Researcher: The target is the bacterial bactoprenol glucosyl transferase homolog from prophage CPS-53.

Target sequence: MKVSLVVPVFNEEETIPVFYKSVREYKPISDYDIEIIFINDGSSDKTESIISSLSLADSNVKAINFTRNFGKEPALFAGLESSTGDVIIPIDVDLQDPIDVIPRLIQRWGKWRRSGFSKAH

Starting minibinder sequence: MIVHYREDDDGNFHPMPDEDYQADKEFFDRAAEILQRKANAGQLVPFLWVRDGKEYALVPVELDNQ

A model of the two together, with the target as the first chain:
Amino acid sequence: MKVSLVVPVFNEEETIPVFYKSVREYKPISDYDIEIIFINDGSSDKTESIISSLSLADSNVKAINFTRNFGKEPALFAGLESSTGDVIIPIDVDLQDPIDVIPRLIQRWGKWRRSGFSKAH
Amino acid sequence: MIVHYREDDDGNFHPMPDEDYQADKEFFDRAAEILQRKANAGQLVPFLWVRDGKEYALVPVELDNQ
């Protein structure tokens, strides 16, 4: 199963490397193919160069760069449009929602599918 | 068709209350448009997220008589 993480970023040069390492080292999701889509919302710090380097080093990282700040929602829509995963999860780069929300959302969607919305009735 | 869901206290998804939908209607409409375009191309992909500790889903479903 491929999971697309949609990650809007604005002036997050210090947070992005920590986020990336946390996602790649988090064993409960290690069996999924994790696509990370960073949407740089017109940052003025090193955000653009950092996500570019990650994209070059990791074939499952995409970088989308806006020419100026358009806001979090336009960034989320761009990431949603660009995603190729079987499920799409927006997540904040600072992990204010802990990384365990990823497997929790996937497991709950799987339970919901089996409970009556995905069964032939 | 794109169905909007919100989690309940038992962790099950239920249809999103209209008041929740109306509170952020432009966001939900735009997300649903994108998901519908993916569904028209054969990609039935849910959008799952957390807001204020609650889990939400936009789920493409096929109509029974299509």
């Amino acid at each position: 199963m491929k999971v697309s993480l949609v990650v809007p970023v604005f002036n997050e040069e210090e947070t992005i490397p920590v986020f990336y390492k946390s996602v790649r080292e988090y064993k409960p999701i290690s069996d999924y193919d994790i696509e990370i889509i960073f949407i740089n919302d017109g940052s003025s710090d090193k955000t653009e160069s950092i996500i570019s380097s990650l994209s070059l080093a990791d074939s499952n990282v995409k970088a989308i760069n806006f020419t100026r700040n358009f806001g979090k929602e336009p960034a989320l829509f761009a990431g949603l449009e660009s995603s190729t995963g079987d499920v799409i999860i927006p997540i904040d780069v600072d992990l204010q929602d802990p990384i365990d929300v990823i497997p929790r959302l996937i497991q709950r969607w799987g339970k919901w599918r089996r409970s009556g919305f995905s069964k032939a009735h | 068709m794109i169905v909007h869901y919100r989690e309940d206290d038992d962790g099950n998804f239920h249809p999103m209350p209209d008041e929740d939908y109306q509170a952020d209607k432009e966001f939900f409409d735009r997300a649903a448009e994108i998901l519908q375009r993916k569904a028209n191309a054969g990609q039935l992909v849910p959008f799952l997220w957390v807001r204020d500790g609650k889990e939400y889903a936009l789920v493409p479903v096929e109509l029974d008589n299509q």

Modeller: All structures and binding effects discussed here are computed predictions, not measurements.

Researcher: The first trial is R37K, in the binder's second helix. Does it improve binding over the starting design?

Modeller: No, predicted binding is on a par. Arginine forms a salt bridge with target E81, and lysine, also positively charged, preserves it. The starting design remains the parent, the best design so far, on which the next replacement is made.

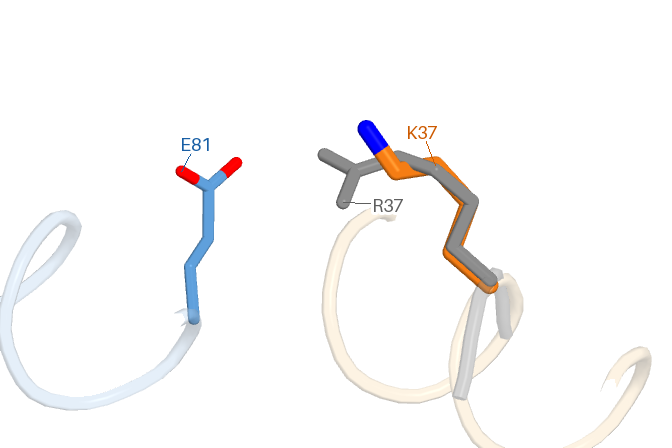
R37K beside target E81, with the old side chain in gray, the new one in orange and the target residue in blue. Here and below, any dashes link polar atoms that lie close in one sampled model; the text follows the consensus of the predictions, so the two can differ.

Researcher: Is P46W, in the loop before the binder's third strand, favourable or unfavourable?

Modeller: Neither; it looks neutral in the prediction. Proline rests against target V87 and W109 and makes a backbone hydrogen bond with I88. Tryptophan keeps that bond, adds another with target D86, and lies against W109, W112 and S118. Binder A57 and V59 gain contacts, while V45 and E55 lose some packing, so gains and losses may cancel. Proline stays.

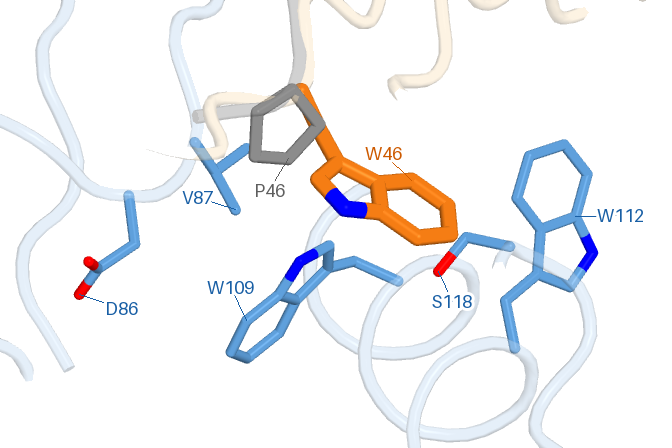
P46W with target D86, V87, W109, W112 and S118.

Researcher: Would Y5F, in the binder's first strand, be worth keeping?

Modeller: Not especially; modelled binding barely changes. Tyrosine contacts target W112 and F117. Phenylalanine, the same ring without the hydroxyl, retains only W112, while binder V59 picks up target W109. The hydroxyl appears dispensable, and the parent is unchanged.

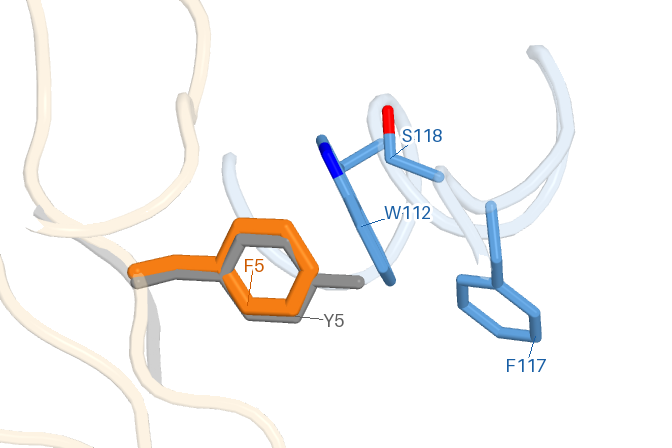
Y5F with target W112, F117 and S118.

Researcher: How would you characterise Y5A, which removes that ring altogether?

Modeller: Neutral: predicted binding is essentially unaltered. Alanine loses both target W112 and F117, while binder E7 comes to rest against target R108. Together with the phenylalanine result, this suggests that the ring adds little net benefit despite touching the target. The parent keeps Y5.

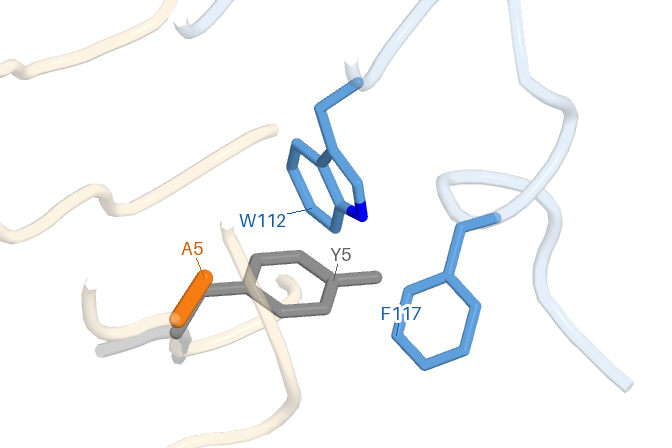
Y5A with target W112 and F117.

Researcher: Does V59M, in the fourth strand, make the binder less effective?

Modeller: No, it is predicted to be about equally effective. Valine touches target W112, and the longer, flexible methionine reaches W109 as well. Binder N12 also gains a hydrogen bond to target K111, and binder V61 meets target W112. The contacts do not explain why these additions bring no benefit. Valine stays.

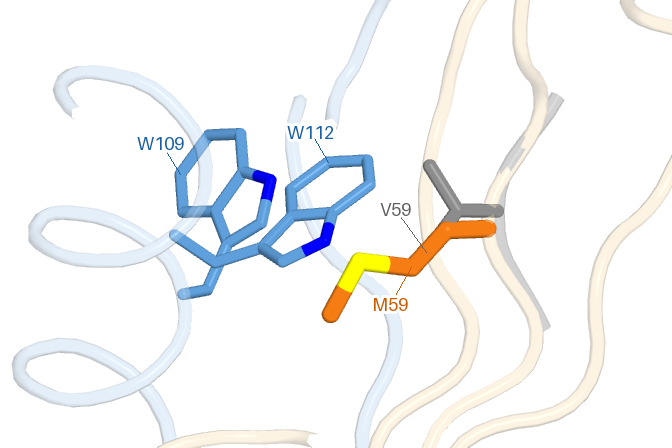
V59M with target W109 and W112.

Researcher: Up, down or flat: binding after W49F, in the binder's third strand?

Modeller: Up, in the prediction. Both rings sit against target P90, but their surroundings differ. Binder R51 gains a salt bridge with target E73, and binder E7 settles against target R108. Meanwhile, binder G11 loses its backbone hydrogen bond to that arginine, binder E55 stops packing against it, and binder V50 leaves target L105. The smaller ring may let the strand seat better and bring the opposite charges together. W49F is carried forward in the new parent.

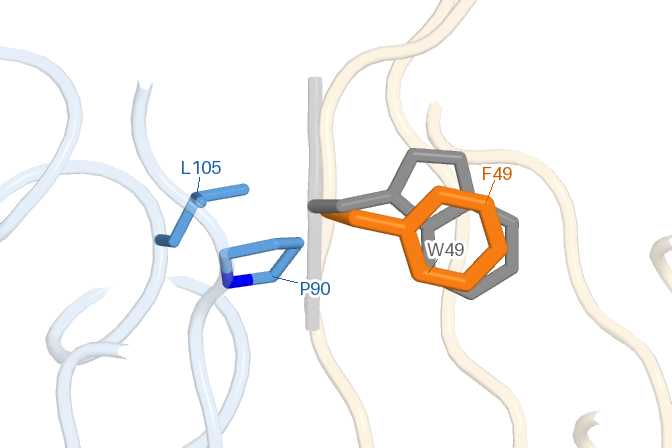
W49F with target P90 and L105.

Researcher: Compared with this parent, does R37D in the binder's second helix improve binding?

Modeller: No, computed binding is on a par. The short, negative aspartate gives up the salt bridge with target E81 and makes no lasting contact in its place. That even a charge reversal is tolerated suggests the bridge contributes little, as often happens when water competes for the charges. Arginine stays.

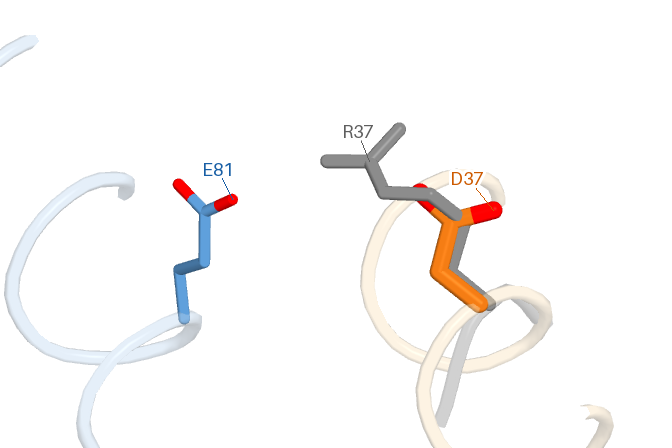
R37D with target E81.

Researcher: Is R37K favourable or unfavourable now that the binder carries F49?

Modeller: Neither; the prediction is neutral. Here lysine only grazes target E81, where arginine makes a salt bridge. This fits the aspartate result, and the parent stays as it is.

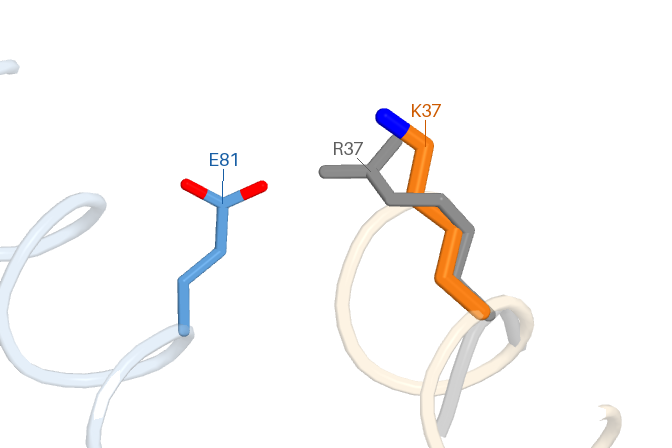
R37K with target E81.

Researcher: Would V45W, in the loop leading into the binder's third strand, be worth adopting?

Modeller: No, predicted binding declines with it. Valine nestles against target D86, V87 and I88. Tryptophan instead lies on target G85 and D86, and binder K38 loses a hydrogen bond to target S83. The bulky ring probably cannot fit where the compact valine reaches the hydrophobic residues of the target's strand. The parent keeps V45.

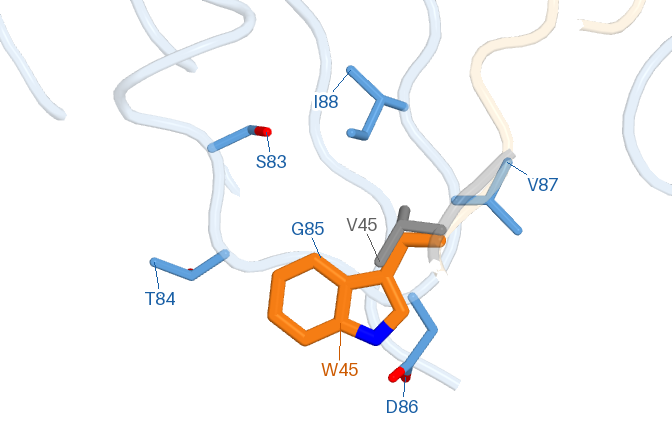
V45W with the target stretch from S83 to I88.

Researcher: How would you characterise E62P, in the loop after the binder's fourth strand?

Modeller: Neutral: expected binding is much the same. Glutamate only brushes target A120 and H121, and proline has no persistent contact. With so little interaction to lose, removing the charge and stiffening the backbone seem to matter little. The replacement is not kept.

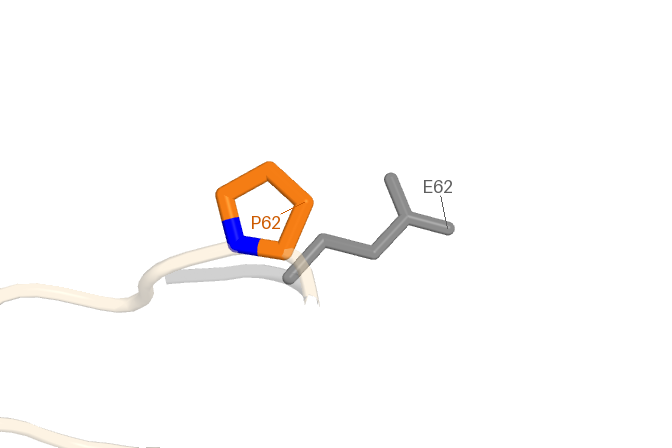
E62P, with no target residue near enough to be drawn.

Researcher: Does D64V, further along that tail, leave the binder less effective?

Modeller: No, it is predicted to be more effective. Aspartate hardly reaches target H121, whereas valine sits against target W112. Elsewhere, binder Q43 gains a hydrogen bond to the backbone of target S83. A nonpolar side chain can cover an aromatic ring without the cost of stripping water from a charge, which plausibly helps anchor the tail. D64V joins W49F in the parent.

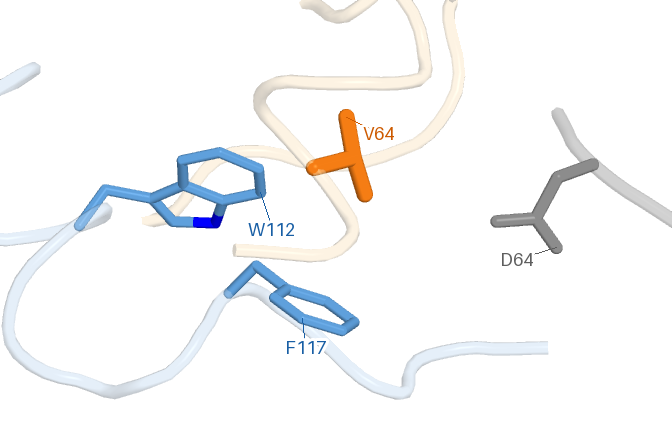
D64V with target W112 and F117, the old binder laid onto the new pose.

Researcher: Up, down or flat: binding after R37K on this parent?

Modeller: Flat, as modelled. The salt bridge with target E81 again dwindles to a glancing contact. Lysine has been neutral both with and without the bridge, which supports reading this helix position as tolerant. The parent retains R37.

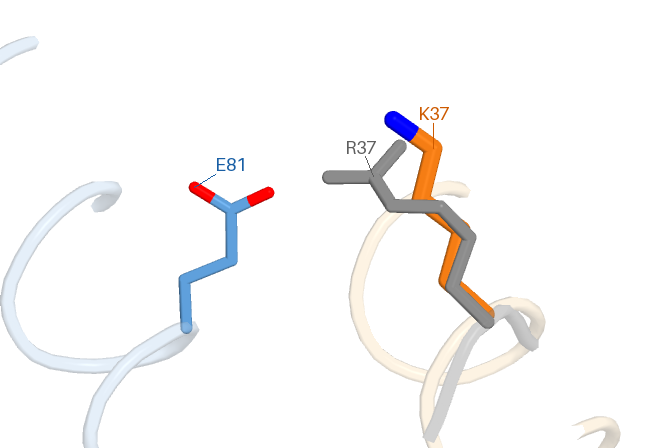
R37K beside target E81.

Researcher: Does K38Y, at the next position in that binder helix, improve on the parent?

Modeller: No, predicted binding declines. Lysine hydrogen-bonds to the backbone of target L80, E81 and S83, bonds additionally to S83, and lies against E81 and I88. Tyrosine keeps the backbone bonds and the E81 contact, but loses I88 and the additional S83 bond. Binder Q43 also loses its bond to target S83, and binder V45 shifts from target D86 to V87. Lysine's positive tip probably suits the carbonyl oxygens at the end of this target helix better than a neutral hydroxyl on a rigid ring. Lysine stays.

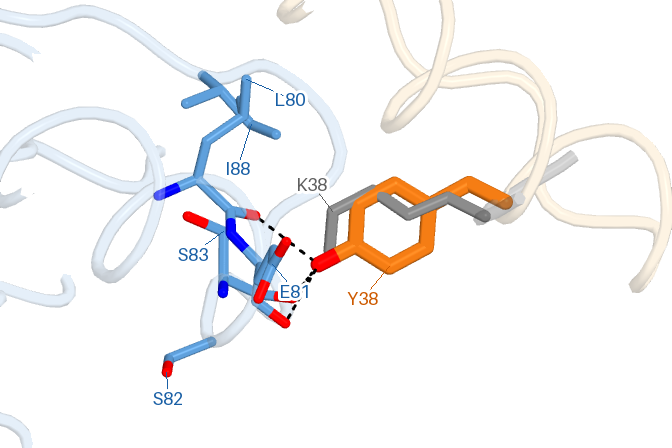
K38Y with target L80, E81, S82 and S83.

Researcher: Is P46L, back in the loop before the binder's third strand, favourable or unfavourable?

Modeller: Neither; it is computed to be neutral. Leucine preserves proline's contacts with target V87 and W109 and its backbone bond with I88. Like tryptophan, it has the backbone NH that proline lacks, and it adds a bond with target D86. Binder Y5, L48 and A57 gain contacts while F27, K38 and V45 lose some, so this again looks like an even trade. Proline remains.

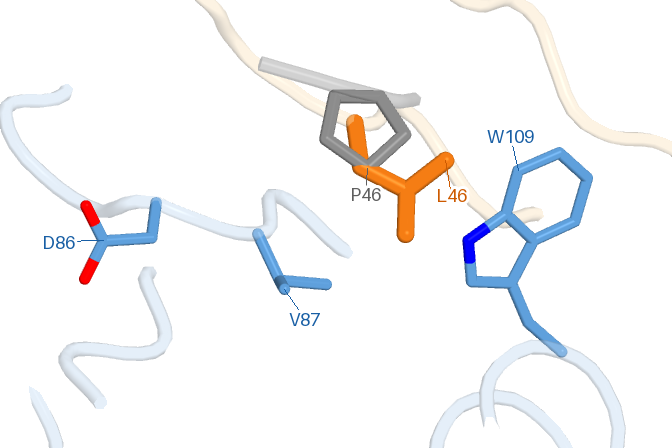
P46L with target D86, V87 and W109.

Researcher: Would L48Y, in the binder's third strand, be worth keeping?

Modeller: No, predicted binding falls sharply with it. Like leucine, tyrosine contacts target V87, L105 and W109 and pairs its backbone with I88. Binder F13 loses target R108 and binder E55 loses target L105, though binder V45 gains target V87 and binder D24 no longer sits near the like charge of target E73. These changes do not readily explain so large a drop. Possibly the larger ring crowds this hydrophobic site or buries its hydroxyl without a partner. Leucine stays.

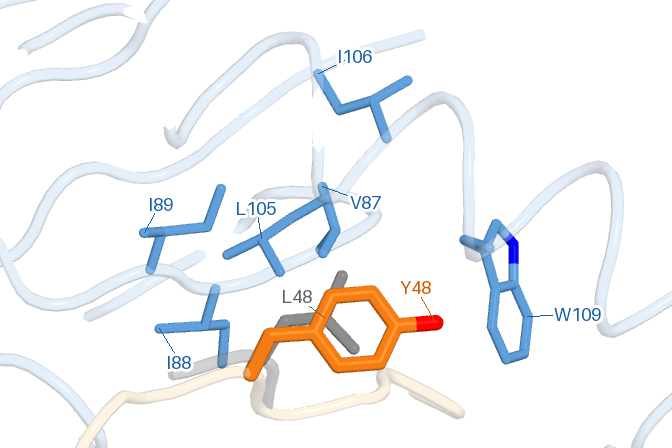
L48Y with target V87, I88, I89, L105, I106 and W109.

Researcher: How would you characterise E7I, in the binder's first strand?

Modeller: Favourable: predicted binding improves. Glutamate lies against target R108 and forms a salt bridge with it. Isoleucine only skims target L105 and R108, but neighbouring binder D8 gains a backbone hydrogen bond to that arginine. Since isoleucine makes so little contact, the benefit may be indirect: its branched side chain favours strand geometry and could help position the adjacent backbone. E7I is carried forward.

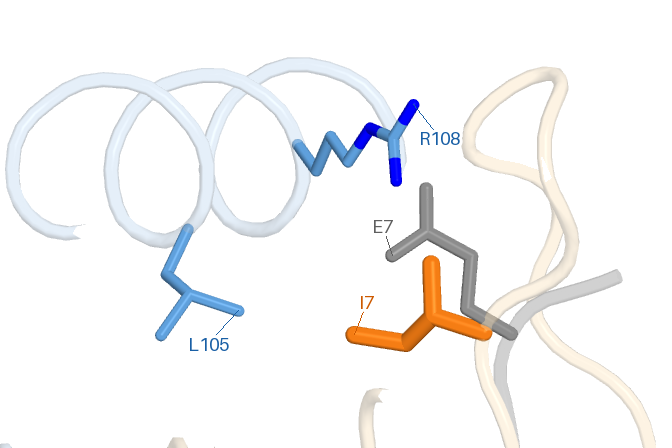
E7I with target L105 and R108.

Researcher: Which design is best overall?

Modeller: The one combining E7I, W49F and D64V. It is predicted to bind far better than the starting design, and its interface is modelled with confidence.

Its sequence is: MIVHYRIDDDGNFHPMPDEDYQADKEFFDRAAEILQRKANAGQLVPFLFVRDGKEYALVPVELVNQ

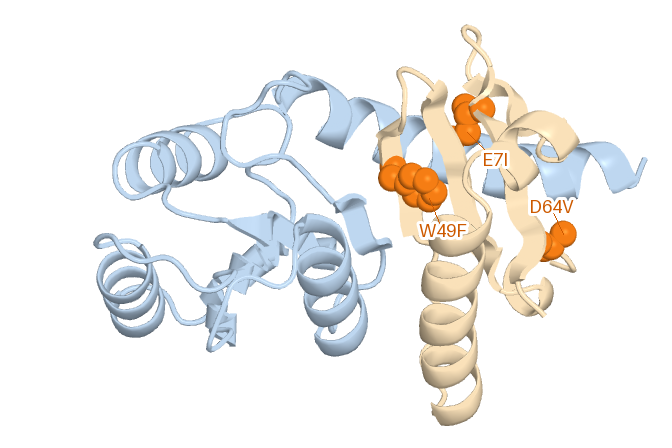
The whole final complex, with the target in pale blue, the binder in pale orange and the side chains that differ from the start as orange spheres.

Researcher: What does this target want from a binder?

Modeller: The predictions favour backbone pairing of binder positions 46 and 48 with target I88, surrounded by moderately sized hydrophobic side chains: valine at 45, leucine at 48 and phenylalanine at 49. Binder F47 covers target L80, I88 and P90, while binder F27 and I34 lie along the helix bearing target F77, though no trial tests those three positions. At that helix's end, lysine is favoured over tyrosine at binder position 38.

Elsewhere, the predictions favour a nonpolar valine at binder position 64 against target W112, and isoleucine at binder position 7, with the nearby backbone hydrogen-bonding to target R108. Binder positions 5, 37, 46, 59 and 62 tolerate the replacements tried, so an extra contact or salt bridge need not mean stronger predicted binding. The replacements to avoid are bulky aromatics at closely fitted binder positions: tyrosine at 38, tryptophan at 45 and, above all, tyrosine at 48.